This target, a Coat F domain-containing protein from Thermoanaerobacteraceae, poses a mixed chemical problem: its helices set charged and polar side chains beside small, nonpolar patches, and a loop trails from them. A binder must cover this surface while making up for the water it displaces.

Target sequence: MMVQIAISEMEKLQLRHHLGIEQVRAKKLAGYAEQVRDPALKNLLNQMNQVSQQHIGTLQSLLGQAGIPQSPATHF

Starting antibody Fv: VH: QVQLKESGPGLVAPSQSLSITCTVSGFSITFRNINWVRQPPEKGLEWLGMIRGERYTYYNSALKSRLSITKDNSKSQVFLKMNSLQTDDTARYYCAMDNAGLGMKYWGQGTLVTVSA VL: NIMMTQSPSSLAVSAGEKVTMSCKSSQSLLDDYDDDLLLAWYQQKPGQSPKLLIYWASRRASGVPDRFTGSGSGTDFTLTINSVQTEDLAVYYCHQDKGAPTFGGGTKLEIK

Predicted complex (target, then binder):
């Protein structure tokens, strides 16, 4: 049974804000990884990016359970 | 080394459904965006849709009613289904993996699908 | 949807010449959360898959020669090839992912 989470308007704003932060973080980590040459540092940045992508997925799931529309672009 | 490869039916009759598989090797697709893009002969690129993360799908609005994108993370495969094909759906179909908002860095070679009566 | 308009549709130049091509979007491509422009350029050589050249309007992807330069702001973007090589024969596409992703119509570059 899919349960729609009842959350306050302040909690909705906080979720959207954190999603935006994580999306920027993931984008920047990918950009840094593209630029660096050191293989160990590149691998670390890619691992951090993977964690950021997991956080994005979790936030998107919570917003979806709260009935909040989501975008296909890098904003989500 | 990341590689994507599309596998499709080649020839399809009008009004039938298209099923294409994108197989990804050298990288986990679990938390990545996989895009589908097509290109009719001698024409430009058209984005069809994508699947992000576990199951969040987004479609080209003009084609949304005919498209379905799914994935199997354990097999590293992404699937495109398109219903009600017409001759103007003849195109080379690509899968491509984006790089977290930096654009689509990895592309398959594409598979030609011809829709002919 | 954000419309992407490329011009010219085709052009021909001699090797060594400088080439510029234009991409215009119907809406600003500035990211809502930072100063990045969500515009990419792709190169597609005959018989090949597209290859990412430029991301964030001006950043070269790994392995892309520095003769390729992207620039622009807001809705107006330019790809420049400073000294065209024979292997640069291709169709060039701009692409945005600020909204639902869309491509421009392409600019075909021929070498005389």

All structures and binding effects here come from computation, not measurement. Numbering is sequential along each chain. Antibody residues are marked heavy or light; all others are the target's. The baseline is the best design so far.

## Trial 1

Q: Heavy Leu102 in CDR-H3 rests on Ala30 and Gly31, and light Asp34 in CDR-L1 pairs with Lys27 and Lys28. What follows from heavy L102W and light D34E?

A: The pair is predicted to be severely damaging and is dropped. No reliable bound arrangement emerges. Tryptophan may crowd the helix, or the longer acid may misplace its charge.

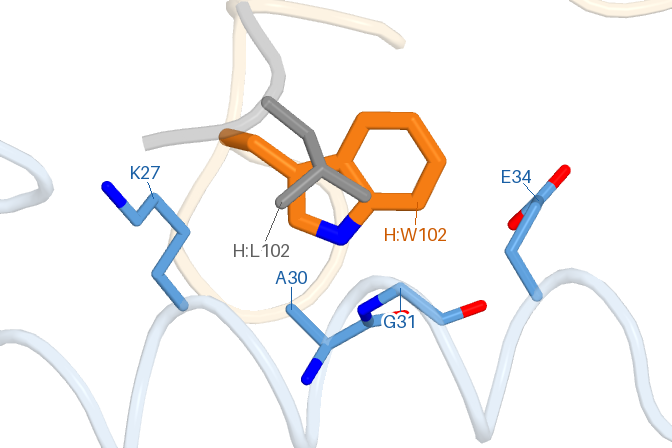
Heavy L102W near Ala30 and Gly31, with the old side chain gray, the new orange and target residues blue. Throughout, dashed lines are the polar contacts of just the one model drawn; the text counts only contacts that most of the models share.

## Trial 2

Q: Heavy Phe31 lies against Gln53 and Gln54. Light Asp31 bonds to Lys27 and His75, light Asp32 has no steady partner, and light Asp97 grazes Ala73 and Thr74. How do heavy F31L and light D31N/D32G/D97K fare?

A: They are predicted to be tolerated, leaving the baseline unchanged. Heavy Leu31 keeps both glutamine contacts. Light Asn31 loses the bonds, perhaps offset by light Lys97 reaching Phe76.

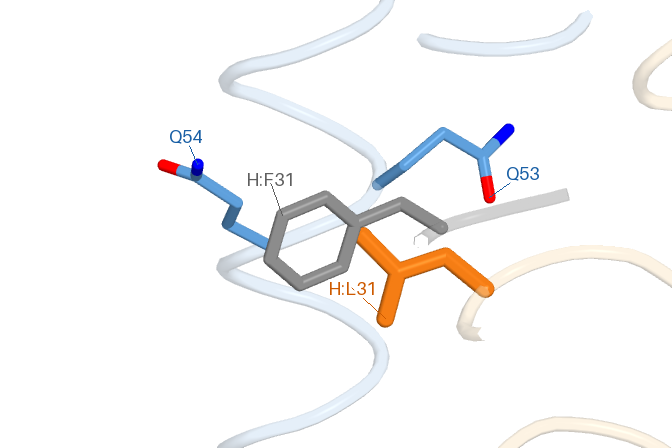
Heavy F31L beside Gln53 and Gln54.

## Trial 3

Q: Heavy Ala100 touches Ala26, and light Tyr33 covers Gly20, Val24 and His75. Light Gly99 and light Ala100 brush Ala73 and Pro72, respectively. What about heavy A100Q and light Y33W/G99A/A100Y?

A: The modelled interaction holds level, and the baseline stays. Heavy Gln100 reaches Ala30 and Asn49, light Trp33 trades His75 for His17, and light Tyr100 meets Pro72. These edges apparently have room for bulk.

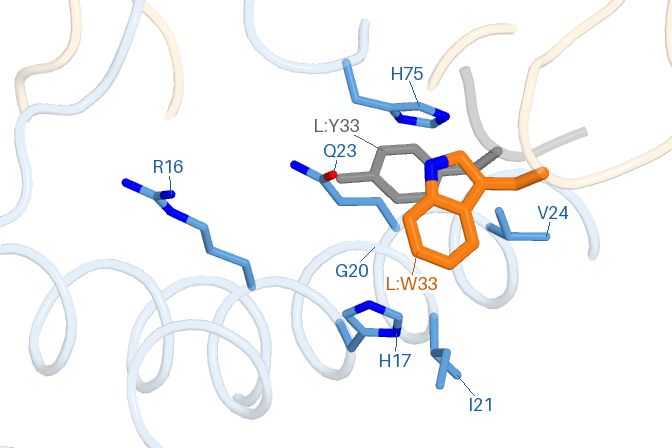
Light Y33W near His17, Gly20 and Val24.

## Trial 4

Q: Heavy Tyr58 contacts Ser71 and Pro72, heavy Ala100 meets Ala26, light Tyr33 covers Val24, and light Arg60 skims Gln35. What comes of heavy Y58E/A100L and light Y33L/R60Y?

A: The modelled interaction gets much weaker, so all are discarded. No dependable complex forms. Losing two aromatic surfaces may matter, but no edit is isolated.

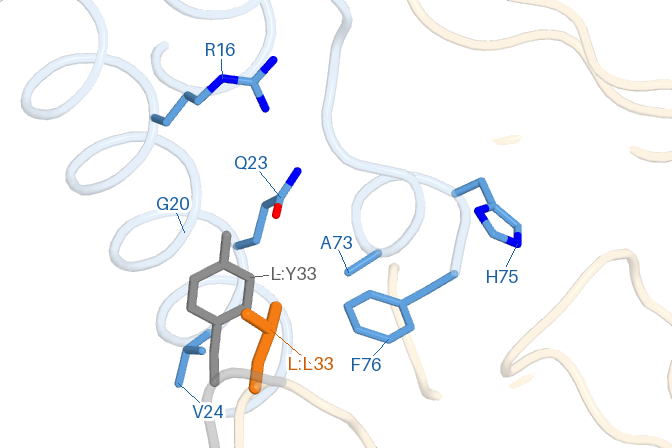
Light Y33L near Gly20, Val24 and His75.

## Trial 5

Q: Heavy Arg55 in CDR-H2 lacks a steady partner, while light Asp97 in CDR-L3 just reaches Ala73 and Thr74. What do heavy R55M and light D97H do?

A: They are predicted to be advantageous and join the baseline. Light His97 settles against Phe76, plausibly a better neighbour for a ring than for an acid. Heavy Met55 makes no steady contact, leaving its contribution unclear.

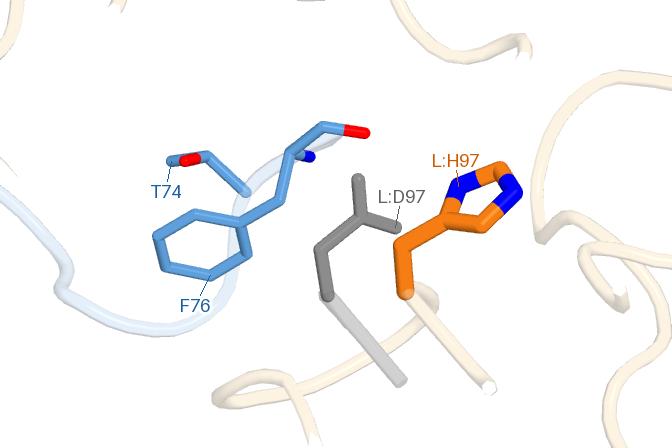
Light D97H beside Thr74 and Phe76.

## Trial 6

Q: Heavy Asn33 in CDR-H1 grazes His75, and heavy Tyr58 in CDR-H2 leans on Pro72. How does heavy N33H/Y58V compare?

A: It is predicted to be harmless, but is not adopted. Both new residues contact Phe76, possibly compensating for leaving Pro72.

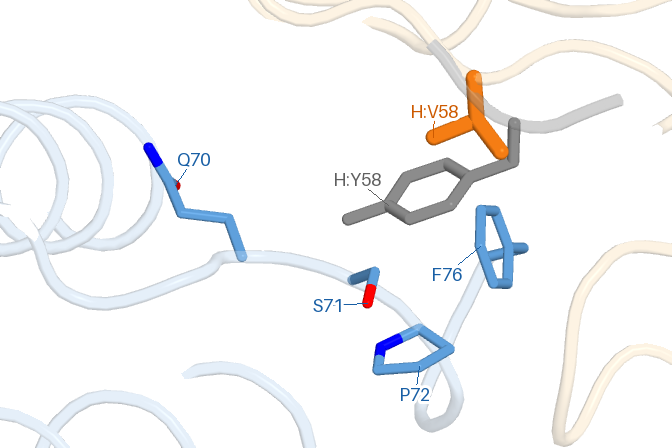
Heavy Y58V near Pro72 and Phe76.

## Trial 7

Q: Heavy Lys105 forms a salt bridge with Glu34, as light Asp36 does with Lys27 and Lys28. What happens with heavy K105L and light D36S?

A: The modelled interaction gets weaker, and the baseline stands. Heavy Leu105 scarcely reaches Glu34, while light Ser36 hydrogen-bonds to Lys27. Losing charge pairs on both sides is the likely cost.

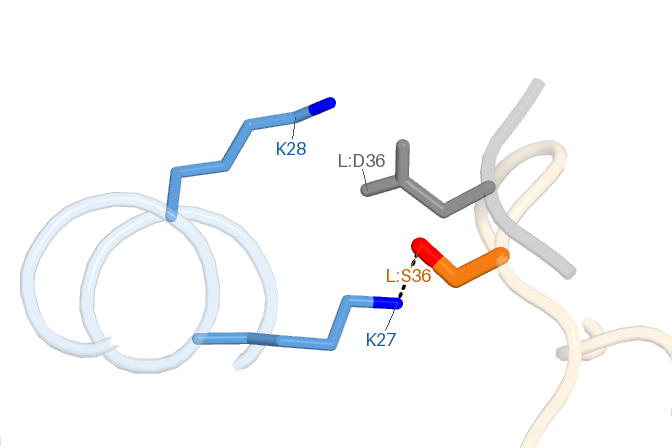
Light D36S beside Lys27 and Lys28.

## Trial 8

Q: Heavy Gly53 in CDR-H2 has no steady contact, and heavy Leu102 spans Lys27, Ala30, Gly31 and Glu34. What does heavy G53N/L102I bring?

A: It is predicted to be helpful and is carried forward. Heavy Asn53 hydrogen-bonds to Gln60, heavy Arg52 gains bonds to Gln53, and heavy Ile102 keeps Ala30 and Glu34. Amides both donate and accept hydrogen bonds, which may suit this glutamine-rich face.

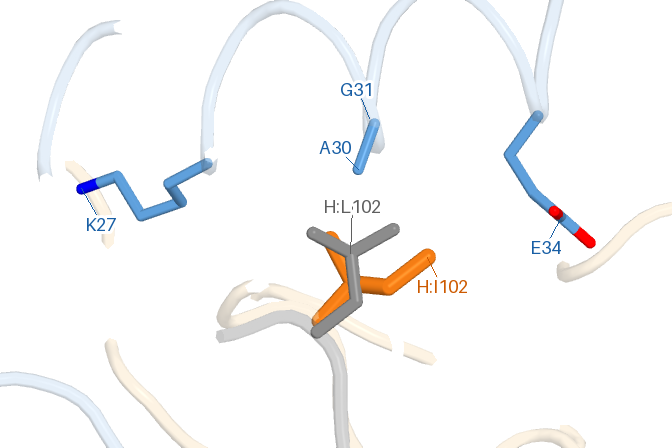
Heavy L102I near Ala30, Gly31 and Glu34.

## Trial 9

Q: Heavy Gly101 brushes Lys27 and Phe76, and light Ser62 in CDR-L2 bonds to Glu34 through its backbone. What results from heavy G101S and light S62F?

A: Predicted binding is about the same, so neither is kept. Heavy Ser101 bonds to the backbone of His75 and Phe76, and light Phe62 adds contact with Arg37 and Lys42. Light His97 loses a bond to Phe76, perhaps cancelling the gains.

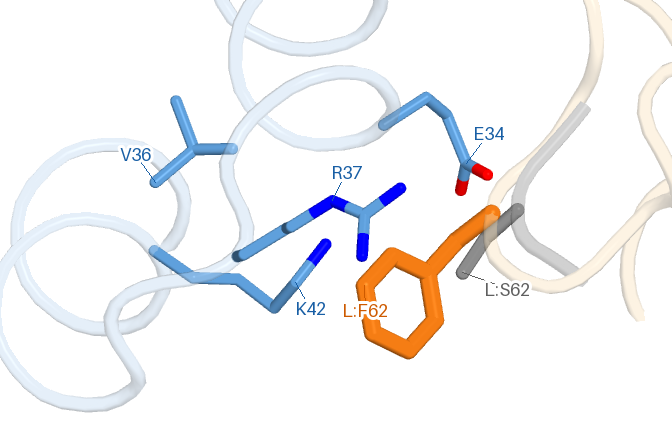
Light S62F near Glu34, Arg37 and Lys42.

## Trial 10

Q: Heavy Asp98 in CDR-H3 skims Phe76, while light Asp36 pairs with Lys27 and Lys28. How do heavy D98R and light D36N perform?

A: They are predicted to be harmful and are set aside. Heavy Arg98 lies against Phe76; light Asn36 touches Lys27 without salt bridges. As in trial 7, removing this charge probably hurts, though again it is not the only edit.

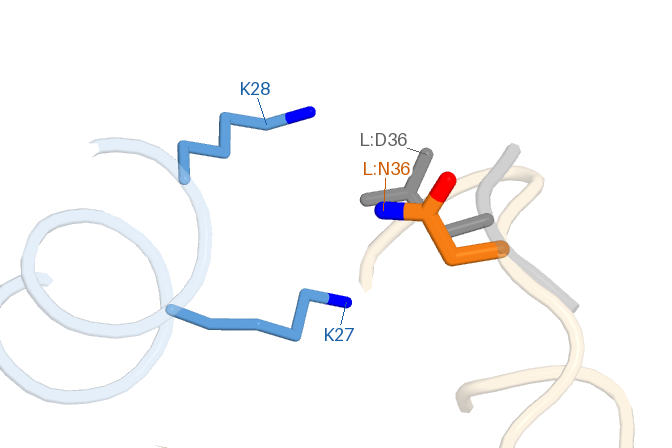
Light D36N beside Lys27 and Lys28.

## Trial 11

Q: Heavy Glu54 has no steady partner, and heavy Ile102 sits on Ala30 and Glu34. What is the effect of heavy E54Q/I102E?

A: The modelled interaction gets far weaker, and the baseline remains. Heavy Glu102 hardly touches the helix, and CDR-H2 loses contacts with Gln70 and Ser71. An acid probably suits neither the nonpolar patch nor the like-charged Glu34.

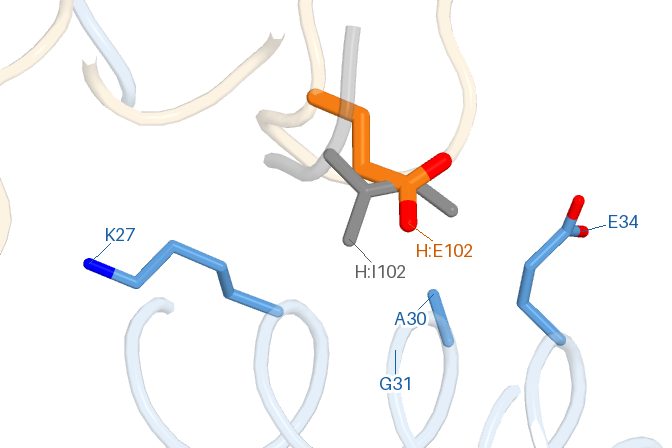
Heavy I102E near Ala30, Gly31 and Glu34.

## Trial 12

Q: Heavy Phe27 grazes Gln50, heavy Tyr56 contacts Gln60, and light Leu38 brushes Lys27, Thr74 and His75. The framework's light Tyr55 bonds to Gly31 and Gln35. What about heavy F27L/Y56E and light L38I/Y55L?

A: The set is predicted to be damaging and is left out. Heavy Glu56 bonds to Gln60 and light Ile38 meets His75, but heavy Arg52 loses Gln60. Light Leu55, lacking a hydroxyl, gives up both hydrogen bonds, a plausible part of the cost.

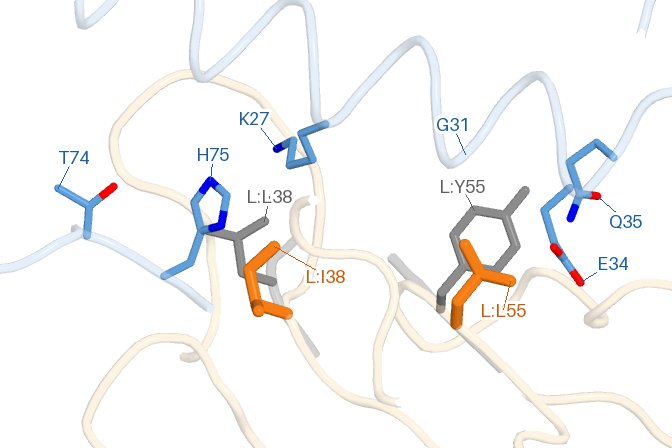
Light Y55L/L38I near Gly31, Glu34, Gln35 and His75.

## Trial 13

Q: Heavy Asn33 skims His75 and Phe76, while heavy Tyr58 contacts the loop from Gln70 to Ala73, plus Phe76. How does heavy N33P/Y58R fare?

A: The modelled interaction gets stronger, making this the baseline. Heavy Arg58 keeps only Phe76, and heavy Pro33 grazes Gln53. Neighbouring residues gain contacts with Gln53, Gly57 and Ser61, suggesting that the heavy loops settle better against the helix.

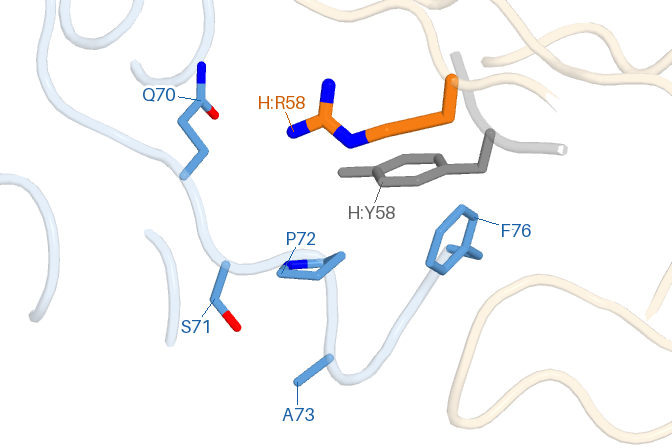
Heavy Y58R near Gln70, Pro72 and Phe76.

## Trial 14

Q: Heavy Phe31 contacts Gln53 and Gln54, and heavy Gly101 brushes Lys27. Light Ser62 bonds to Glu34, and light His97 grazes His75 and Phe76. What follows from heavy F31D/G101S and light S62T/H97R?

A: Together they are predicted to be advantageous, and all are kept. Heavy Asp31 retains both glutamines, heavy Ser101 meets His75, and light Arg97 skims Phe76. Light Thr62 adds hydrogen bonds to Glu34 and Lys42, and heavy Asn99 gains one to Glu34. This richer polar network may explain the gain.

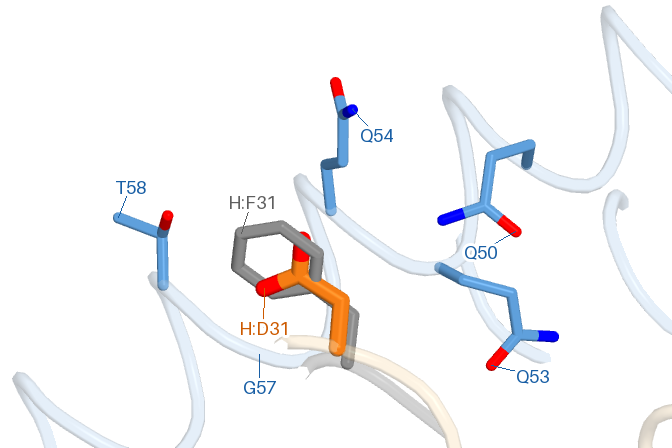
Heavy F31D beside Gln53 and Gln54.

## Trial 15

Q: Heavy Ser101 rests on His75, and light Arg59 in CDR-L2 just reaches Gln35. What do heavy S101E and light R59K do?

A: They are predicted to be harmful and are not retained. Light Lys59 still grazes Gln35. Heavy Glu101 leaves His75 for Ala26 and Lys27 without forming a salt bridge, so its charge may go uncompensated.

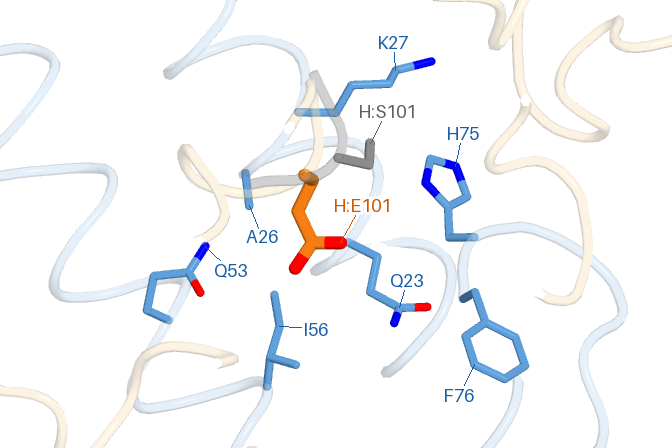
Heavy S101E near Ala26, Lys27 and His75.

## What the target wants

The best design comes from trial 14 and is predicted to bind far better than the start, with a confidently modelled interface. It carries heavy F31D/N33P/G53N/R55M/Y58R/G101S/L102I and light S62T/D97R.

Final sequence: VH: QVQLKESGPGLVAPSQSLSITCTVSGFSITDRPINWVRQPPEKGLEWLGMIRNEMYTRYNSALKSRLSITKDNSKSQVFLKMNSLQTDDTARYYCAMDNASIGMKYWGQGTLVTVSA VL: NIMMTQSPSSLAVSAGEKVTMSCKSSQSLLDDYDDDLLLAWYQQKPGQSPKLLIYWASRRATGVPDRFTGSGSGTDFTLTINSVQTEDLAVYYCHQRKGAPTFGGGTKLEIK

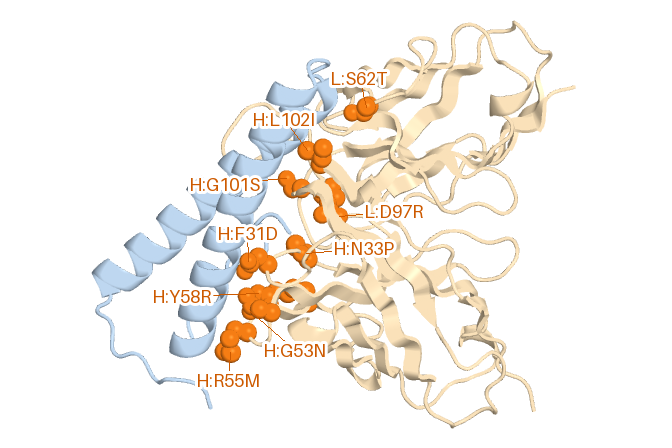
The final complex, with the target pale blue, the binder pale orange and changed side chains as orange spheres.

The predictions favor matched charges: aspartates at light 31, 34 and 36 facing Lys27 and Lys28, and heavy Lys105 facing Glu34. They favor a medium hydrophobic residue at heavy 102 over Ala30 and Gly31, a small one at heavy 101, and aromatics at light 33, 55 and 56 along that helix. Hydrogen-bonding side chains at heavy 32, 52 and 53 suit the glutamine-rich face, as light Thr62 suits Glu34 and Lys42. Heavy Met50 and heavy Arg58 cover Phe76, while heavy 31 accepts varied chemistry.

The predictions disfavor neutralizing light Asp36, stripping light Tyr55 of its hydrogen bonds, and placing tryptophan at heavy 102 or glutamate at heavy 101 or 102. Because every trial combines edits, these preferences remain inferences.